Side-chain changes in a minibinder against a HicB family antitoxin

A lone tyrosine is the only aromatic residue in this site on a bacterial antitoxin of the HicB family. Around it lie many aspartates and glutamates, interspersed with nonpolar side chains. The binder is a three-helix minibinder of 86 residues. All the structures and binding outcomes described here come from computation, and none has been measured.

Target sequence: MANTMQYKGFIGSVNYDDDDAIFYGKLEFIEDSILYEGSSVQELKTMFREAVDEYIQTCKELGKEPQKPFKGVFNVRVKPEIHQKAALISLQKGISLNQVVAEALTQYVKAS

Starting binder, the first parent sequence: SEEEEAEREDMEKAAAVLKRHLEKYFAGLREQKAQKQSAELAKKRLRRFLRNNRAFYFSRDAEKFREELYDELREFVGELAALLDQ

Backbone model:
Amino acid sequence: MANTMQYKGFIGSVNYDDDDAIFYGKLEFIEDSILYEGSSVQELKTMFREAVDEYIQTCKELGKEPQKPFKGVFNVRVKPEIHQKAALISLQKGISLNQVVAEALTQYVKAS
Amino acid sequence: SEEEEAEREDMEKAAAVLKRHLEKYFAGLREQKAQKQSAELAKKRLRRFLRNNRAFYFSRDAEKFREELYDELREFVGELAALLDQ
Repeated sequence: MANTMQYKGFIGSVNYDDDDAIFYGKLEFIEDSILYEGSSVQELKTMFREAVDEYIQTCKELGKEPQKPFKGVFNVRVKPEIHQKAALISLQKGISLNQVVAEALTQYVKAS
Repeated sequence: SEEEEAEREDMEKAAAVLKRHLEKYFAGLREQKAQKQSAELAKKRLRRFLRNNRAFYFSRDAEKFREELYDELREFVGELAALLDQ
């Protein structure tokens, strides 16, 4: 598992900068750039949580919706032959192409 | 124009929010205080806070007035950093 922290549905990365002897990270999987740092592991954890709380609050103050890292919607690009085979399965099973893809991803994630 | 005034007002609101968050972060740094080594690290962290967080507050769409407001915030951070020497 990558070096990450979780809080209120947000994921934060963990990195170390030896030149400044400081830990740092950012909120991952959102477009907004929110960074945090700490001089110890405990401080980094605290600063990550505070960064999330401040992000949520700042969004409210600025009239913005906080971005959620995982909305369940994303774009993919697949080879044309895979697209065709998935579409045929969709027809055979009487479910949408989107549902075929969702089931395939669910199985893949479970096997990893 | 009306559009320019609205954009400026939005940017000033965002700058005011960021200034308040800088004050809160500065207060935490002072509380952790206060050896000379700690002051230099605190100053670095304060300047890094502004640098790291400006993109979120100043959206790409409001770029027109961003540099003026950022310069004001940079001066404010300098004033706060000077207080850490006390």

Round 1. The binder changes A14V/R48N/N53W lower predicted affinity. They enlarge a side chain on helix 1, and remove a positive charge and add a bulky ring on helix 2. Neither the start nor this variant can be placed reliably on the target, so contacts cannot explain the result.

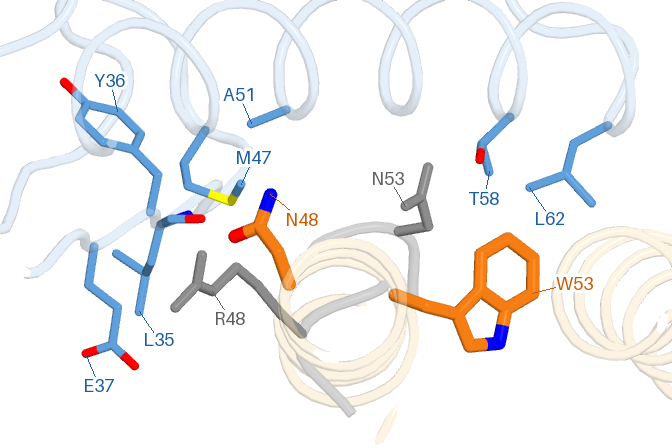
R48N/N53W near target L35, E37, M47 and T58, with the old binder laid onto the new pose, old side chains in gray, new ones in orange and target residues in blue. Each close-up shows one of several predicted models, with close polar atoms joined by dashes; the text counts only contacts that most of the models share.

Round 2. K24F/Q32F is disfavored by the calculation. Two polar side chains on helix 1 become aromatic, and the binding mode stays too uncertain to say what either ring meets.

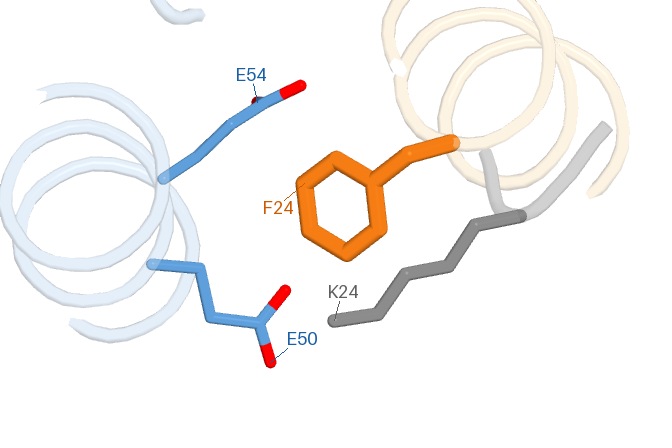
K24F with target E50 and E54.

Round 3. With A14V/R54K/L84F, one change in each helix, predicted affinity decreases. Charge is preserved and two nonpolar side chains grow, but there is no dependable interface to interpret.

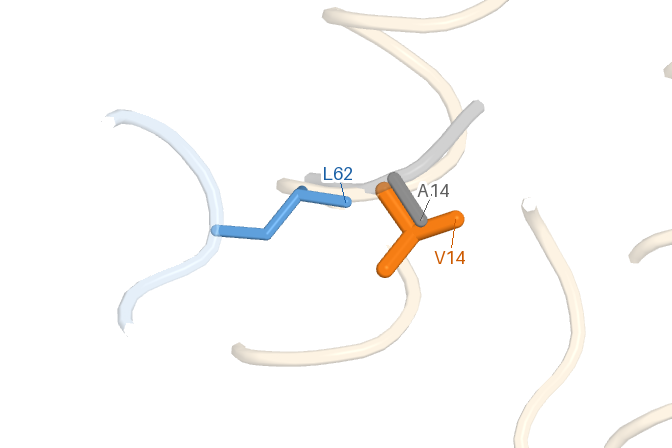
A14V beside target L62.

Round 4. The R45L/Y57F variant is expected to be a weaker binder. Helix 2 gives up a positive charge and a hydroxyl. Losing an arginine could matter against an acidic surface, although that is conjecture while the placement is unresolved.

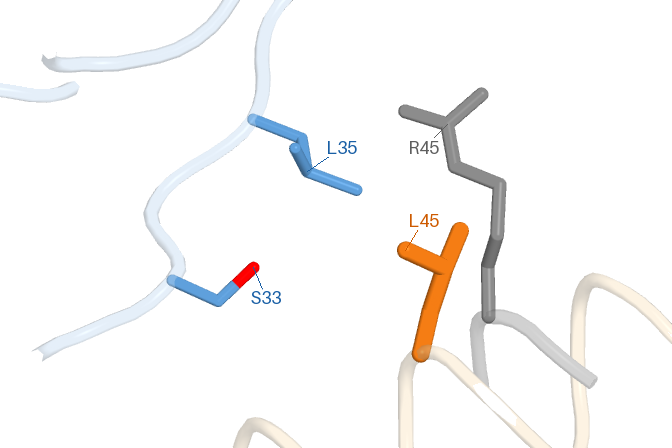
R45L with target S33 and L35, the old binder superposed on the new pose.

Round 5. Predicted affinity is also lower for R45H/F56Y. On helix 2, the same arginine becomes a mostly neutral histidine and a phenyl ring gains a hydroxyl. The modelled complex is too doubtful to suggest which matters.

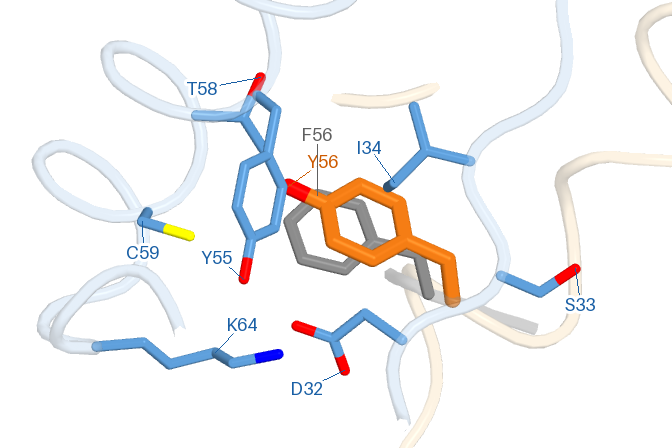
F56Y among target D32, I34, Y55, T58 and C59.

Round 6. The calculation disfavors V17Y/H21G/R48F. Helices 1 and 2 each receive a large aromatic residue, and the flexible glycine may destabilize helix 1. No trustworthy contacts are available to check that idea.

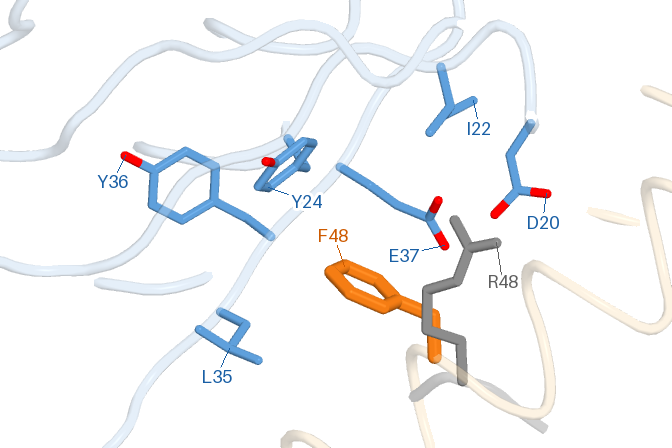
R48F near target D20, I22, L35 and E37.

Round 7. A14V/G78A decreases predicted affinity. These are small additions to helices 1 and 3, and alanine usually suits a helix better than glycine. With the binder's position still unsettled, the loss is unexplained.

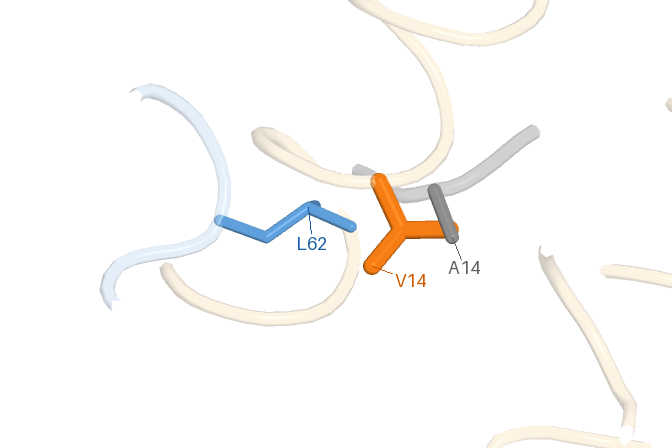
A14V and target L62.

Round 8. V17W/R20N/N52M is expected to give a weaker binder, so the start remains the parent sequence. Helix 1 gains bulk and loses a charge, while helix 2 trades an amide for a nonpolar chain. Again, no reliable binding mode emerges.

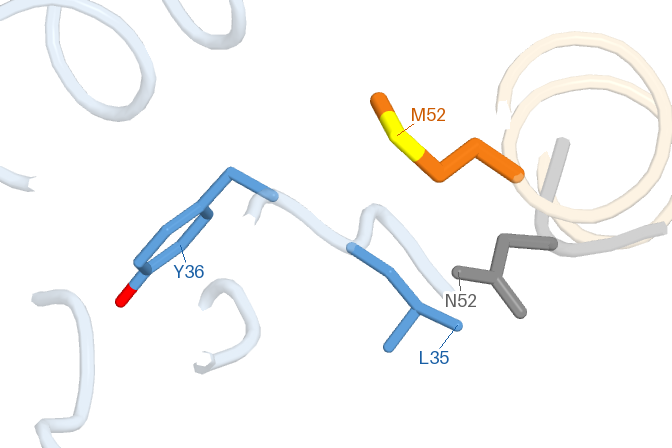
N52M beside target L35 and Y36.

Round 9. With R8K/D10M/D61V, predicted affinity is far higher, and this variant becomes the parent sequence. The binder now takes a well-defined position, yet the new residues contribute little direct contact. On helix 1, M10 only grazes target L62, and neither K8 nor the loop residue V61 has a lasting partner on the target. Removing two aspartates plausibly eases repulsion from the acidic site, but the three changes arrive together and none can take the credit alone.

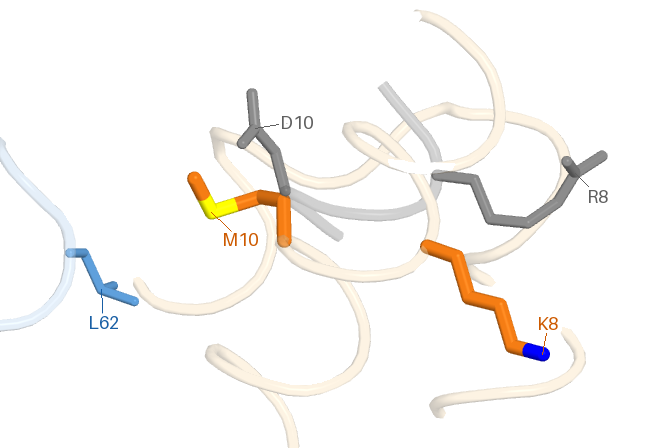
R8K/D10M with target L62.

Round 10. Predicted affinity decreases sharply with K24L/Y25N/R48F. In the parent sequence, helix 1 uses K24 for a salt bridge to target E54 and rests Y25 against target M47, while R48 on helix 2 pairs with target D20 and E37. The variant no longer has a well-defined placement. Its neutral replacements cannot form those salt bridges, and asparagine offers methionine little nonpolar surface, so several losses probably add up.

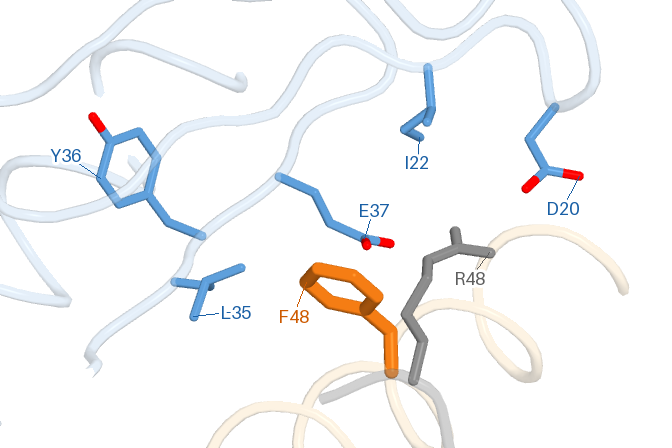
R48F near target D20, I22 and E37, with the variant laid onto the earlier design's pose.

Round 11. K13F/R20E/Y57S is strongly disfavored by the calculation. Beforehand, binder K13 lies against target L62, binder R20 forms a salt bridge with target E61, and binder Y57 covers target T58. Afterward, the binding mode is uncertain. Glutamate at position 20 would face a like charge, and serine is too short to replace the ring at 57, though their shares of the loss cannot be separated from that of K13F.

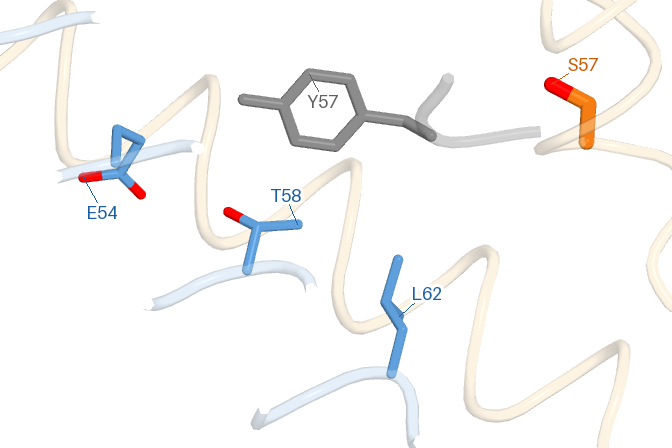
Y57S with target E54, T58 and L62, the variant superposed on the earlier design's pose.

Round 12. Predicted affinity increases with K8R/R60F, and both changes are carried into the parent sequence. Position 8 regains its original arginine and still makes no stable target contact. On helix 2, R60 had a hydrogen bond to the backbone of target G63, whereas F60 lies against target L62 and K64. A phenyl ring suits leucine and the aliphatic stem of lysine, making R60F the likelier cause, although it is not tested alone. The gain comes despite binder V17 losing contact with target E61 and binder K24 losing its salt bridge to target E54.

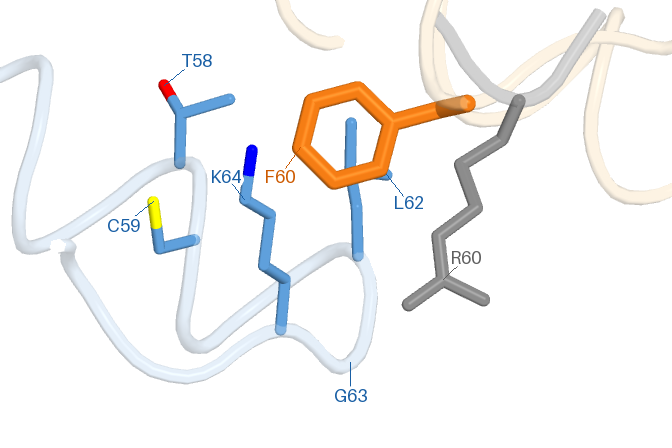
R60F near target L62, G63 and K64.

Round 13. The L41Y/F56V variant is expected to be a much weaker binder. Both changes are on helix 2. F56 nestles among target D32, I34, Y55, T58 and C59, but valine reaches only D32 and I34. L41 sits against target D20, whereas the larger tyrosine merely brushes D20, A21, I22 and S39, and binder K44 also loses its packing against D20. An underfilled pocket beside target Y55 is a likely cost, perhaps compounded by a poor fit at position 41.

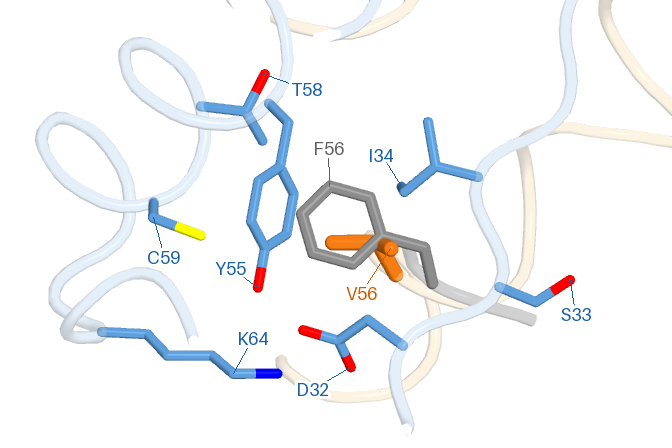
F56V among target D32, I34, Y55, T58 and C59.

Round 14. For H21R/R48E/N53S, predicted affinity is far lower. Helix 1 gains contacts: R21 forms a salt bridge with target E54 where histidine simply leaned on it, K24 pairs with E54 again, and V17 reaches target L62. On helix 2, however, E48 and S53 disengage, giving up the salt bridges to target D20 and E37 and the hydrogen bond to the backbone of target L35, respectively. Binder L41, K44 and R45 lose packing against that acidic patch too. Repulsion of E48 probably loosens this stretch enough to outweigh anything gained on helix 1.

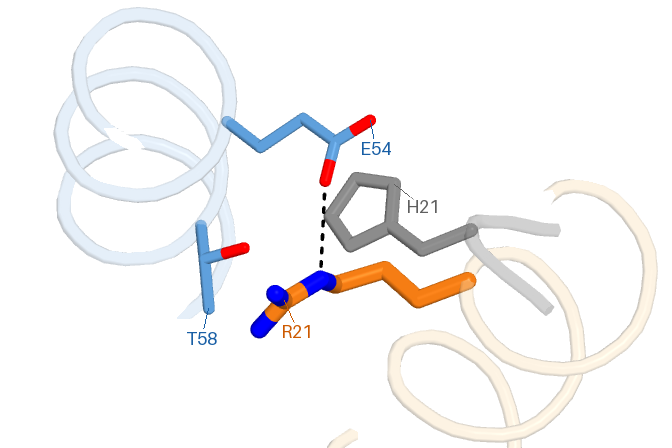
H21R with target E54 and T58.

Round 15. V17I/Q32L leaves predicted affinity essentially unchanged, and the parent sequence is kept. On helix 1, isoleucine retains valine's contact with target T58 and extends to E61 and L62. Leucine cannot make the hydrogen bonds that binder Q32 offers target S39 and E43, and only skims E43. Better packing and lost polar contacts may cancel, or both may matter little.

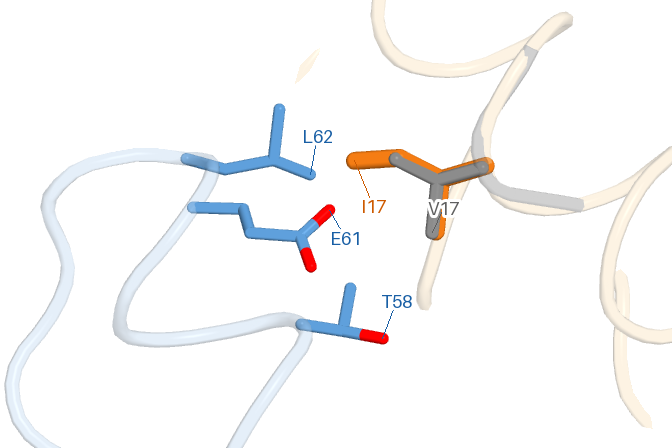
V17I beside target T58, E61 and L62.

Round 16. The calculation heavily disfavors K13M/A14V/Y57H. Binder K13 hydrogen-bonds to the backbone of target E61 and lies along target L62, while methionine keeps just a glancing contact with L62. Valine at 14 meets L62 more fully than alanine does, but histidine at 57 scarcely reaches target T58, which the tyrosine covers. Binder Y25 and L41 also slip away from target M47 and D20, respectively. The added packing at 14 apparently cannot offset these losses.

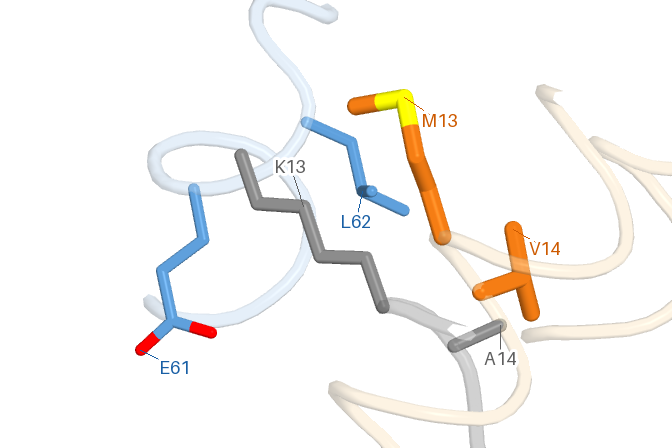
K13M/A14V with target E61 and L62.

The best design overall comes from round 12. It differs from the start by D10M/R60F/D61V, with far higher predicted affinity and a confidently modelled interface.

Final sequence: SEEEEAEREMMEKAAAVLKRHLEKYFAGLREQKAQKQSAELAKKRLRRFLRNNRAFYFSFVAEKFREELYDELREFVGELAALLDQ

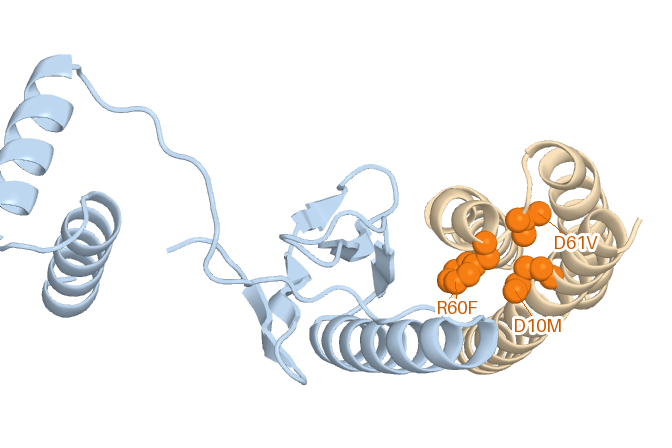
The whole final complex, with the target in pale blue, the binder in pale orange and side chains that differ from the start as orange spheres.

Against this target, the predictions favor a binder whose second helix pairs an aromatic cluster with a basic one. Binder F56 fills the pocket by target I34 and Y55, with Y57 over target T58 and F60 against target L62 and K64. Binder K44, R45 and R48 supply positive charge to the patch formed by target D20, E37 and E43, with L41 packing alongside. Between the clusters, the binder's asparagines N52 and N53 meet target L35.

Helix 1 supports this with long basic side chains, K13 and R20, near target E61, and with V17, H21 and Y25 lying against target T58, E54 and M47. Position 17 and the hydrogen-bonding Q32 tolerate the one joint change tried in the final design.

Because every round combines changes, the needs of single positions remain inferences. On that footing, the predictions favor limiting acidic residues on the binder, and they argue against shrinking the rings at 25, 56 and 57, enlarging L41, or removing or reversing the positive charges at 13, 20 and 48.